# Substitutions in a nanobody designed against a Runella nucleotidyltransferase

Target, a nucleotidyltransferase from Runella sp.: MSLFEENRWLQRFQNYQRALTHLDQALKSTEDKSIDEFSDLEIQGTIKCFEMVFDLSWKVLQDYFEEQGYEIGKGPKMNIQQAFKDNLIKDGDEWAKMLDSRNKAAHAYDGDMATEILEKIISSYYFLFDDLDKVLTRIKNNG

Starting nanobody, numbered sequentially like the target: QVQLVESGGGLVQPGRSLRLSCAASGYTDNILVMAWYRQAPGKQRELVASILSSGRTYYADSVKGRFTISRDNGKNTVYLQMNSLKPEDTAVYYCNVRLRDYWGQGTQVTVSS

Predicted structure:
Amino acid sequence: MSLFEENRWLQRFQNYQRALTHLDQALKSTEDKSIDEFSDLEIQGTIKCFEMVFDLSWKVLQDYFEEQGYEIGKGPKMNIQQAFKDNLIKDGDEWAKMLDSRNKAAHAYDGDMATEILEKIISSYYFLFDDLDKVLTRIKNNG
Amino acid sequence: QVQLVESGGGLVQPGRSLRLSCAASGYTDNILVMAWYRQAPGKQRELVASILSSGRTYYADSVKGRFTISRDNGKNTVYLQMNSLKPEDTAVYYCNVRLRDYWGQGTQVTVSS
């Protein structure tokens, strides 16, 4: 068995998995609280973790598509659309909502917006990231 | 020691309904998120629906409009009302709390004519 030189999407994927672990840890540290019991630091820390995982999610897809010989371009929208077309992700509408939440997170100054994003992270976005992790892990192990 | 007990599975004809329930015991604190997953033979386990203690829900596209998740926070019990069942809904359904950490033993749902 020859040594595999780690390529760009696999390096990005490792960073995605590390970021997802941090988001998982943030969510587990608050799993016994109701949303109204979260401190400002817990809310903003979780949202920051979400931003990192989201940014890495489309960048890992971009690097993967470039390795496959596709030229999708930079940015989340087209790479997410291609991932849905190729069945790498499910629920394209929820991924589109996630992009919207990511853009709003940069300007989430009022607590109601931050709380809404937090609730979506807990109820849906985390599971979408976990599903992508499983899909990419299967691709890594089969290639 | 968290324990999850699912119930309500069975064999039903297409178009019929089932109601699953899952009681979480051994918890003294709030349970932030409760979820239902399912696993069909030969497929990976997939999220069906989730619900926060606040009442916010999420549904997979394959079940939207047919399934309804609800919870009784006072009993730490989550429910899945499954209407208009299809053969592709055949799976073992699992209850989950605390994201990925605690799973029930599952309840079989079989939809066949």

All structures and binding effects described here were predicted by computation, and none was measured.

## Y58L

Predicted binding with Y58L worsened sharply. In the binder's CDR2, Y58 had hydrogen-bonded to target D91 and rested against E94 and S124. The mutant could not be placed reliably on the target. Leucine lacks both the hydroxyl and the flat ring, and either loss may have mattered on this polar patch.

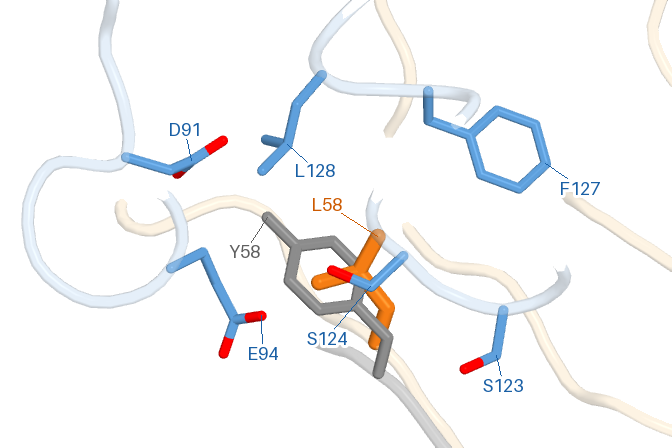
Y58L near target D91, E94 and S124, with the old side chain gray, the new one orange and target residues blue. Dashes in these pictures mark polar contacts in a single prediction; the text follows the consensus of the predictions, so the two can differ.

## L32E and S50G

Given L32E and S50G, the binder was expected to bind far worse. Its CDR1 residue L32 had lain against target E31, I35, F38 and I122, with a backbone-to-backbone hydrogen bond to E31. In CDR2, S50 had hydrogen-bonded to the backbone of target S123. No dependable binding geometry emerged. Placing a charge among hydrophobic residues and removing the serine hydroxyl were both plausible causes.

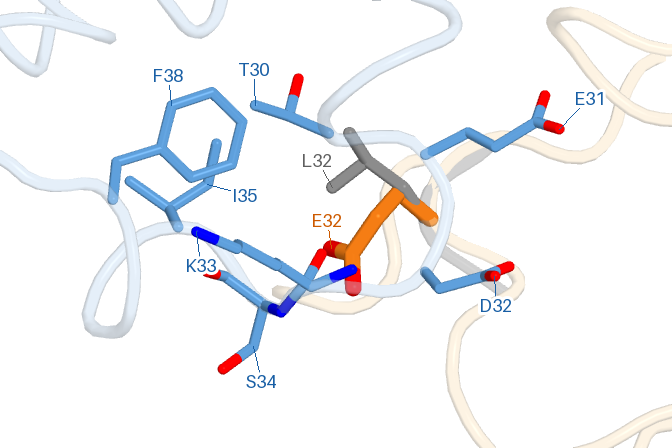
L32E overlaid on the earlier design's pose, near target E31, I35 and F38.

## L52M and S53K

The mutant with L52M and S53K showed a loss in computed affinity. In CDR2, M52 kept the leucine's contacts with target E119, I122 and S123 and also reached I35, while K53, like the serine, only grazed target S34. However, binder L32 lost its packing against target E31, and binder S54 its hydrogen bond to E119. The longer side chains may have disturbed their neighbors' fit.

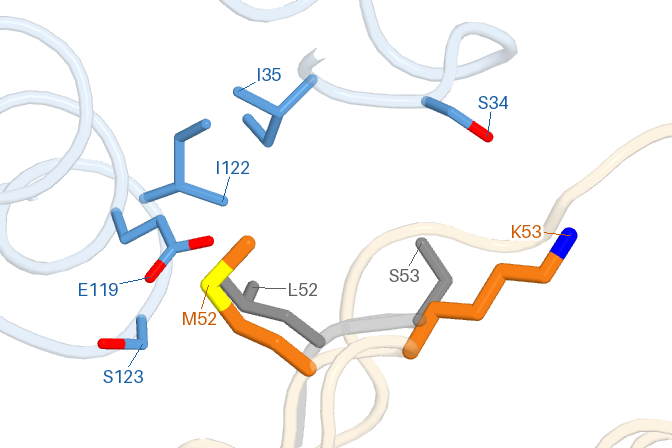
L52M and S53K near target S34, I35, E119, I122 and S123.

## L32V and L52F

Once L32V and L52F were in the sequence, predicted affinity was much lower, and the mutant's position on the target was uncertain. Both binder leucines had contacted target I122. Valine is shorter and phenylalanine bulkier, so hydrophobicity alone appeared insufficient at one or both sites.

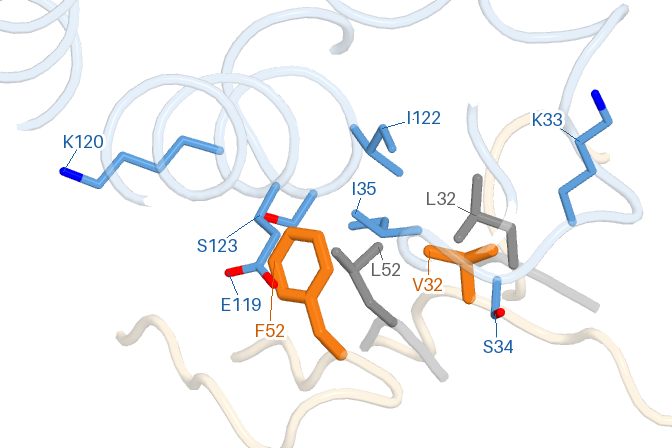
L32V and L52F near target I35, E119, I122 and S123.

## R98Y

Carrying R98Y, the binder formed a weaker modelled interaction than the best design so far, still the starting sequence. In CDR3, R98 had made a salt bridge with target E31, whereas the tyrosine lay against L27, E31 and I122. Binder R100 switched its salt bridge from target D130 to E31, and binder Q44 gained a hydrogen bond to R138. The binder's D101 lost its salt bridge with target K28, and its R56 lost contact with K120. The ring's wider contact apparently did not compensate for the rearrangement.

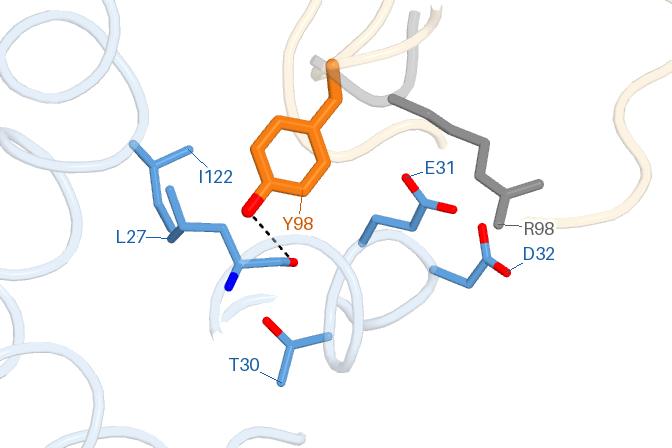
R98Y near target L27, E31 and I122.

## L32I

Predicted binding dropped with L32I. Binder I32 still touched target E31 and F38, but lost I35, I122 and the backbone hydrogen bond to E31. Because isoleucine matches leucine in size but branches closer to the backbone, this single substitution suggested that the site was sensitive to shape.

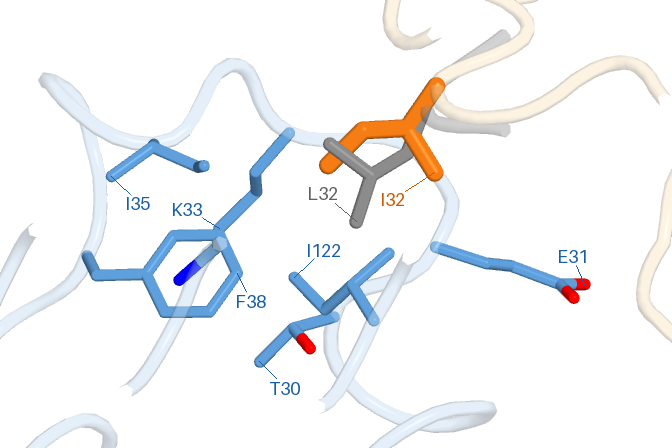
L32I near target E31, I35, F38 and I122.

## L52F and R98D

Computed binding with L52F and R98D worsened greatly, and no credible complex was obtained. Binder position 52 again presented a large ring where leucine had fitted against target E119, I122 and S123. Aspartate at binder position 98 replaced the salt bridge to target E31 with a potential repulsion. Either could have been responsible.

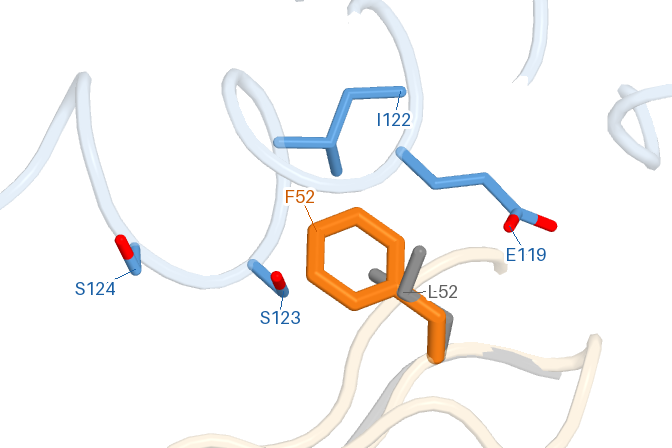
L52F overlaid on the earlier design's pose, near target E119, I122 and S123.

## R56E and R98G

With R56E and R98G, the binder was predicted to bind better. In CDR2, R56 had formed a salt bridge with target E119 and touched K120; E56 stayed against E119 despite their like charges. G98 hardly contacted target E31, and binder R100 took over that salt bridge, leaving D130. The bridge from binder D101 to target K28 was also lost.

These contacts did not readily explain the gain, particularly as the same salt-bridge changes at R100 and D101 had accompanied R98Y. Glycine may have let CDR3 settle more comfortably, but neither substitution was tested alone. Both were carried forward in the new best design so far.

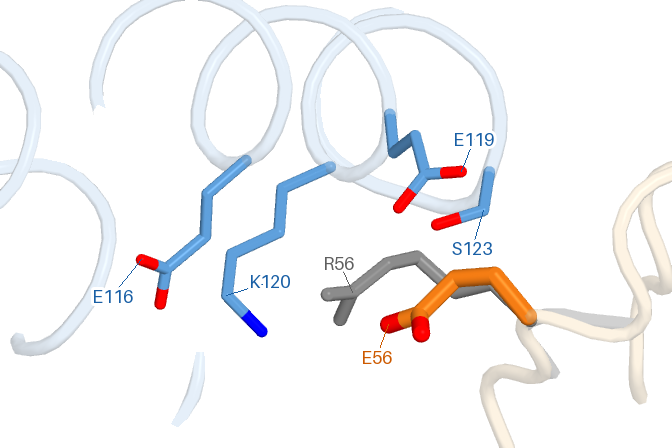
R56E near target E116, E119 and K120.

## L52H and S53R

The mutant with L52H and S53R showed a large loss in predicted affinity and had no well-defined placement. Binder L52 had fitted against target E119, I122 and S123, while S53 had only brushed S34. A polar ring may have suited the leucine's site poorly, although the long, charged arginine could also have interfered.

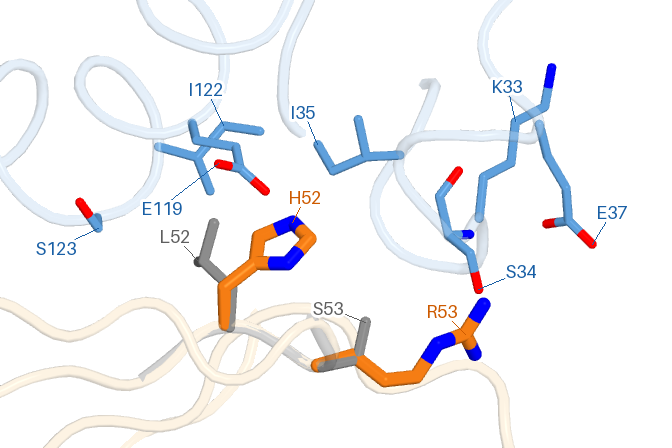
L52H and S53R overlaid on the earlier design's pose, near target S34, E119, I122 and S123.

## L52E

Once L52E was introduced, computed affinity was far lower, and the complex could not be modelled with confidence. This substitution isolated binder position 52. A carboxylate there would face hydrophobic I122 and acidic E119 on the target, which probably explained why it could not stand in for leucine.

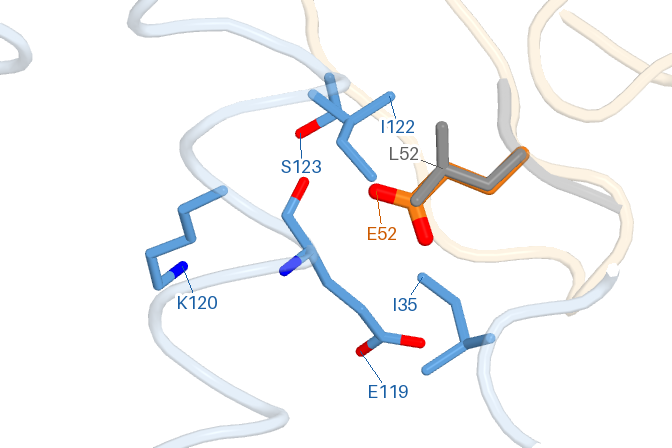
L52E overlaid on the earlier design's pose, near target E119, I122 and S123.

## L32A and S50W

Carrying L32A and S50W, the binder had a much weaker predicted interaction than the best design so far, with no reliable orientation. Alanine would leave empty much of the space beside target I35, F38 and I122. Tryptophan would add considerable bulk where binder S50 had bonded to the backbone of target S123. Their effects could not be separated.

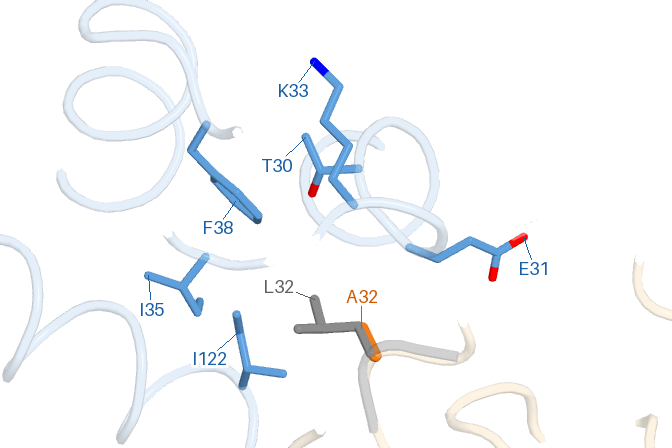
L32A overlaid on the earlier design's pose, near target I35, F38 and I122.

## L32A and R100H

Modelled binding fell steeply given L32A and R100H, and again no trustworthy arrangement was found. Besides shortening binder L32, this mutant removed the CDR3 arginine that now paired with target E31. Histidine, shorter and mostly neutral, was unlikely to maintain that salt bridge, though L32A alone might have accounted for the loss.

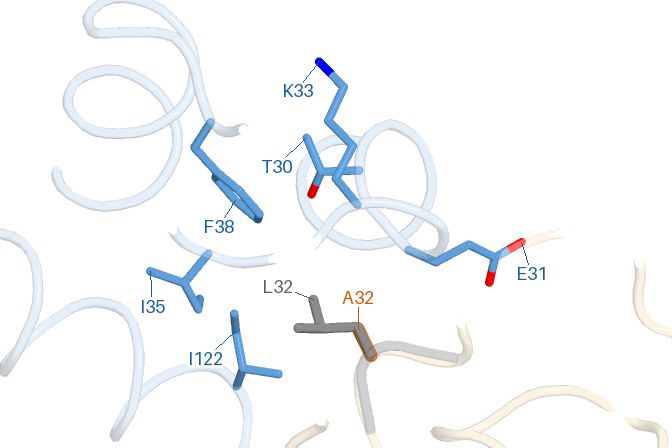
L32A overlaid on the earlier design's pose, near target E31, I35, F38 and I122.

## S53N

Predicted binding with S53N held about level. Where binder S53 had scarcely met target S34, the asparagine lay against it and hydrogen-bonded to the backbone of K33 and I35. Binder N30, Q44 and L52 also gained packing against target D32, R138 and I35, respectively. The added contacts brought no clear benefit, perhaps because the new hydrogen bonds merely replaced bonds to water. The substitution was not retained.

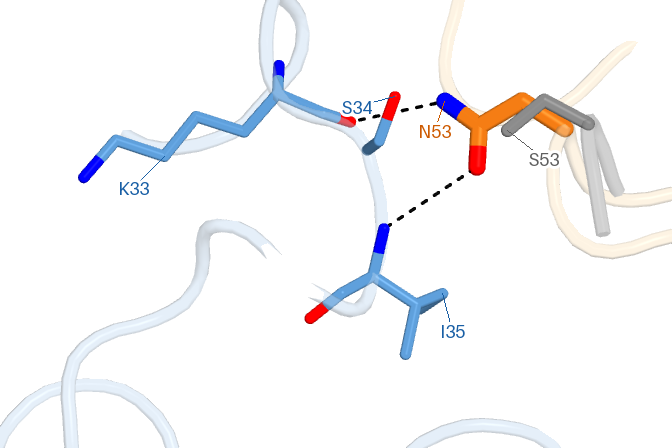
S53N near target K33, S34 and I35.

## V33L

Given V33L, the binder was expected to bind better. In the best design so far, CDR1 residue V33 touched only target I122; the longer leucine reached F127 as well. Binder L99 gained contact with target K28, while framework Y37 lost its contact with F127. Leucine probably covered this hydrophobic surface more fully. V33L joined R56E and R98G in the new best design so far.

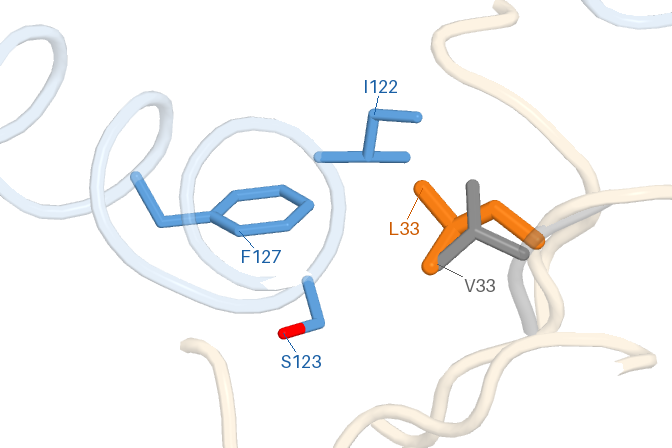
V33L near target I122, S123 and F127.

## N30Y and G98S

The mutant with N30Y and G98S showed a loss in computed affinity. In CDR1, N30 had only skimmed target E31 and D32, whereas Y30 lay along D32, K33 and S34. Binder S98 contacted target E31 more closely than glycine had, and binder D29 now pressed against target D32. Bringing these aspartates together or restricting CDR3 may have been costly, but the contacts did not settle the cause.

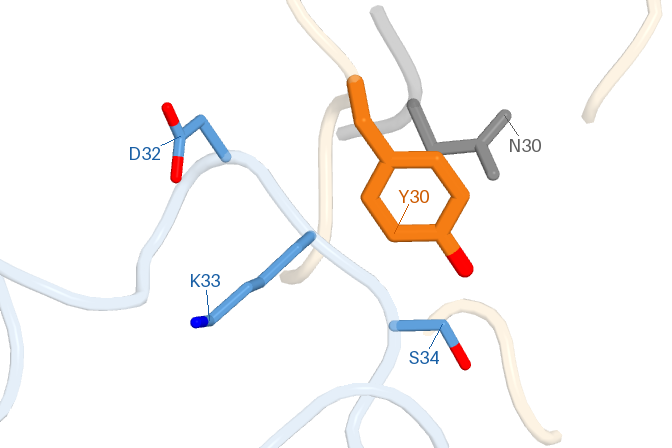
N30Y near target D32, K33 and S34.

## What the predictions favored

The best design overall carried V33L, R56E and R98G, and was predicted to bind far better than the starting nanobody, with a confidently modelled interface.

Final sequence: QVQLVESGGGLVQPGRSLRLSCAASGYTDNILLMAWYRQAPGKQRELVASILSSGETYYADSVKGRFTISRDNGKNTVYLQMNSLKPEDTAVYYCNVGLRDYWGQGTQVTVSS

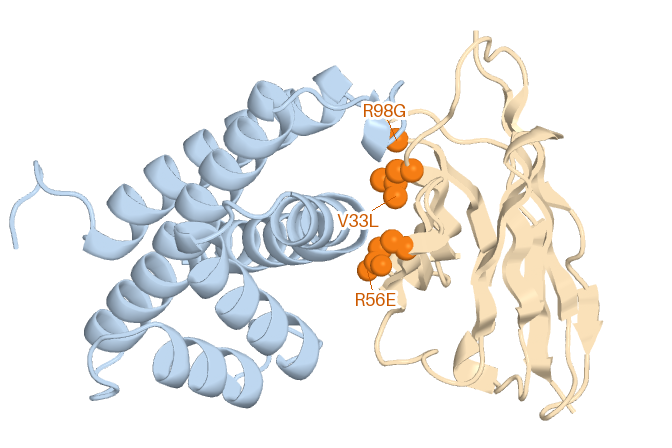
The final complex, with the target pale blue, the binder pale orange and side chains that differ from the start as orange spheres.

The predictions favored leucines around target I122: binder L32 toward I35 and F38, L33 toward F127, and L52 toward E119 and S123. Every mutant that replaced L32 or L52 fared worse, although only L32I and L52E were tested alone. Binder L47 also covered target F127, and L99 lay against L27, K28, Y126 and F127, though neither was varied.

Among the polar contacts, the predictions favored tyrosine over leucine at binder position 58, facing target D91. The final design also kept hydrogen bonds from binder S50 to the S123 backbone, S54 to E119 and Q44 to R138, and salt bridges from binder R100 to E31 and K64 to D91, none of which was tested in isolation. Glutamate at binder position 56 and glycine at 98 were favored as a pair.

The results argued against altering the shape of the leucines at binder positions 32 and 52, putting a charge at 52, or placing tyrosine at 98. Additional contacts with the target's D32–S34 loop came with no predicted gain, whereas fuller hydrophobic coverage of I122 and F127 did.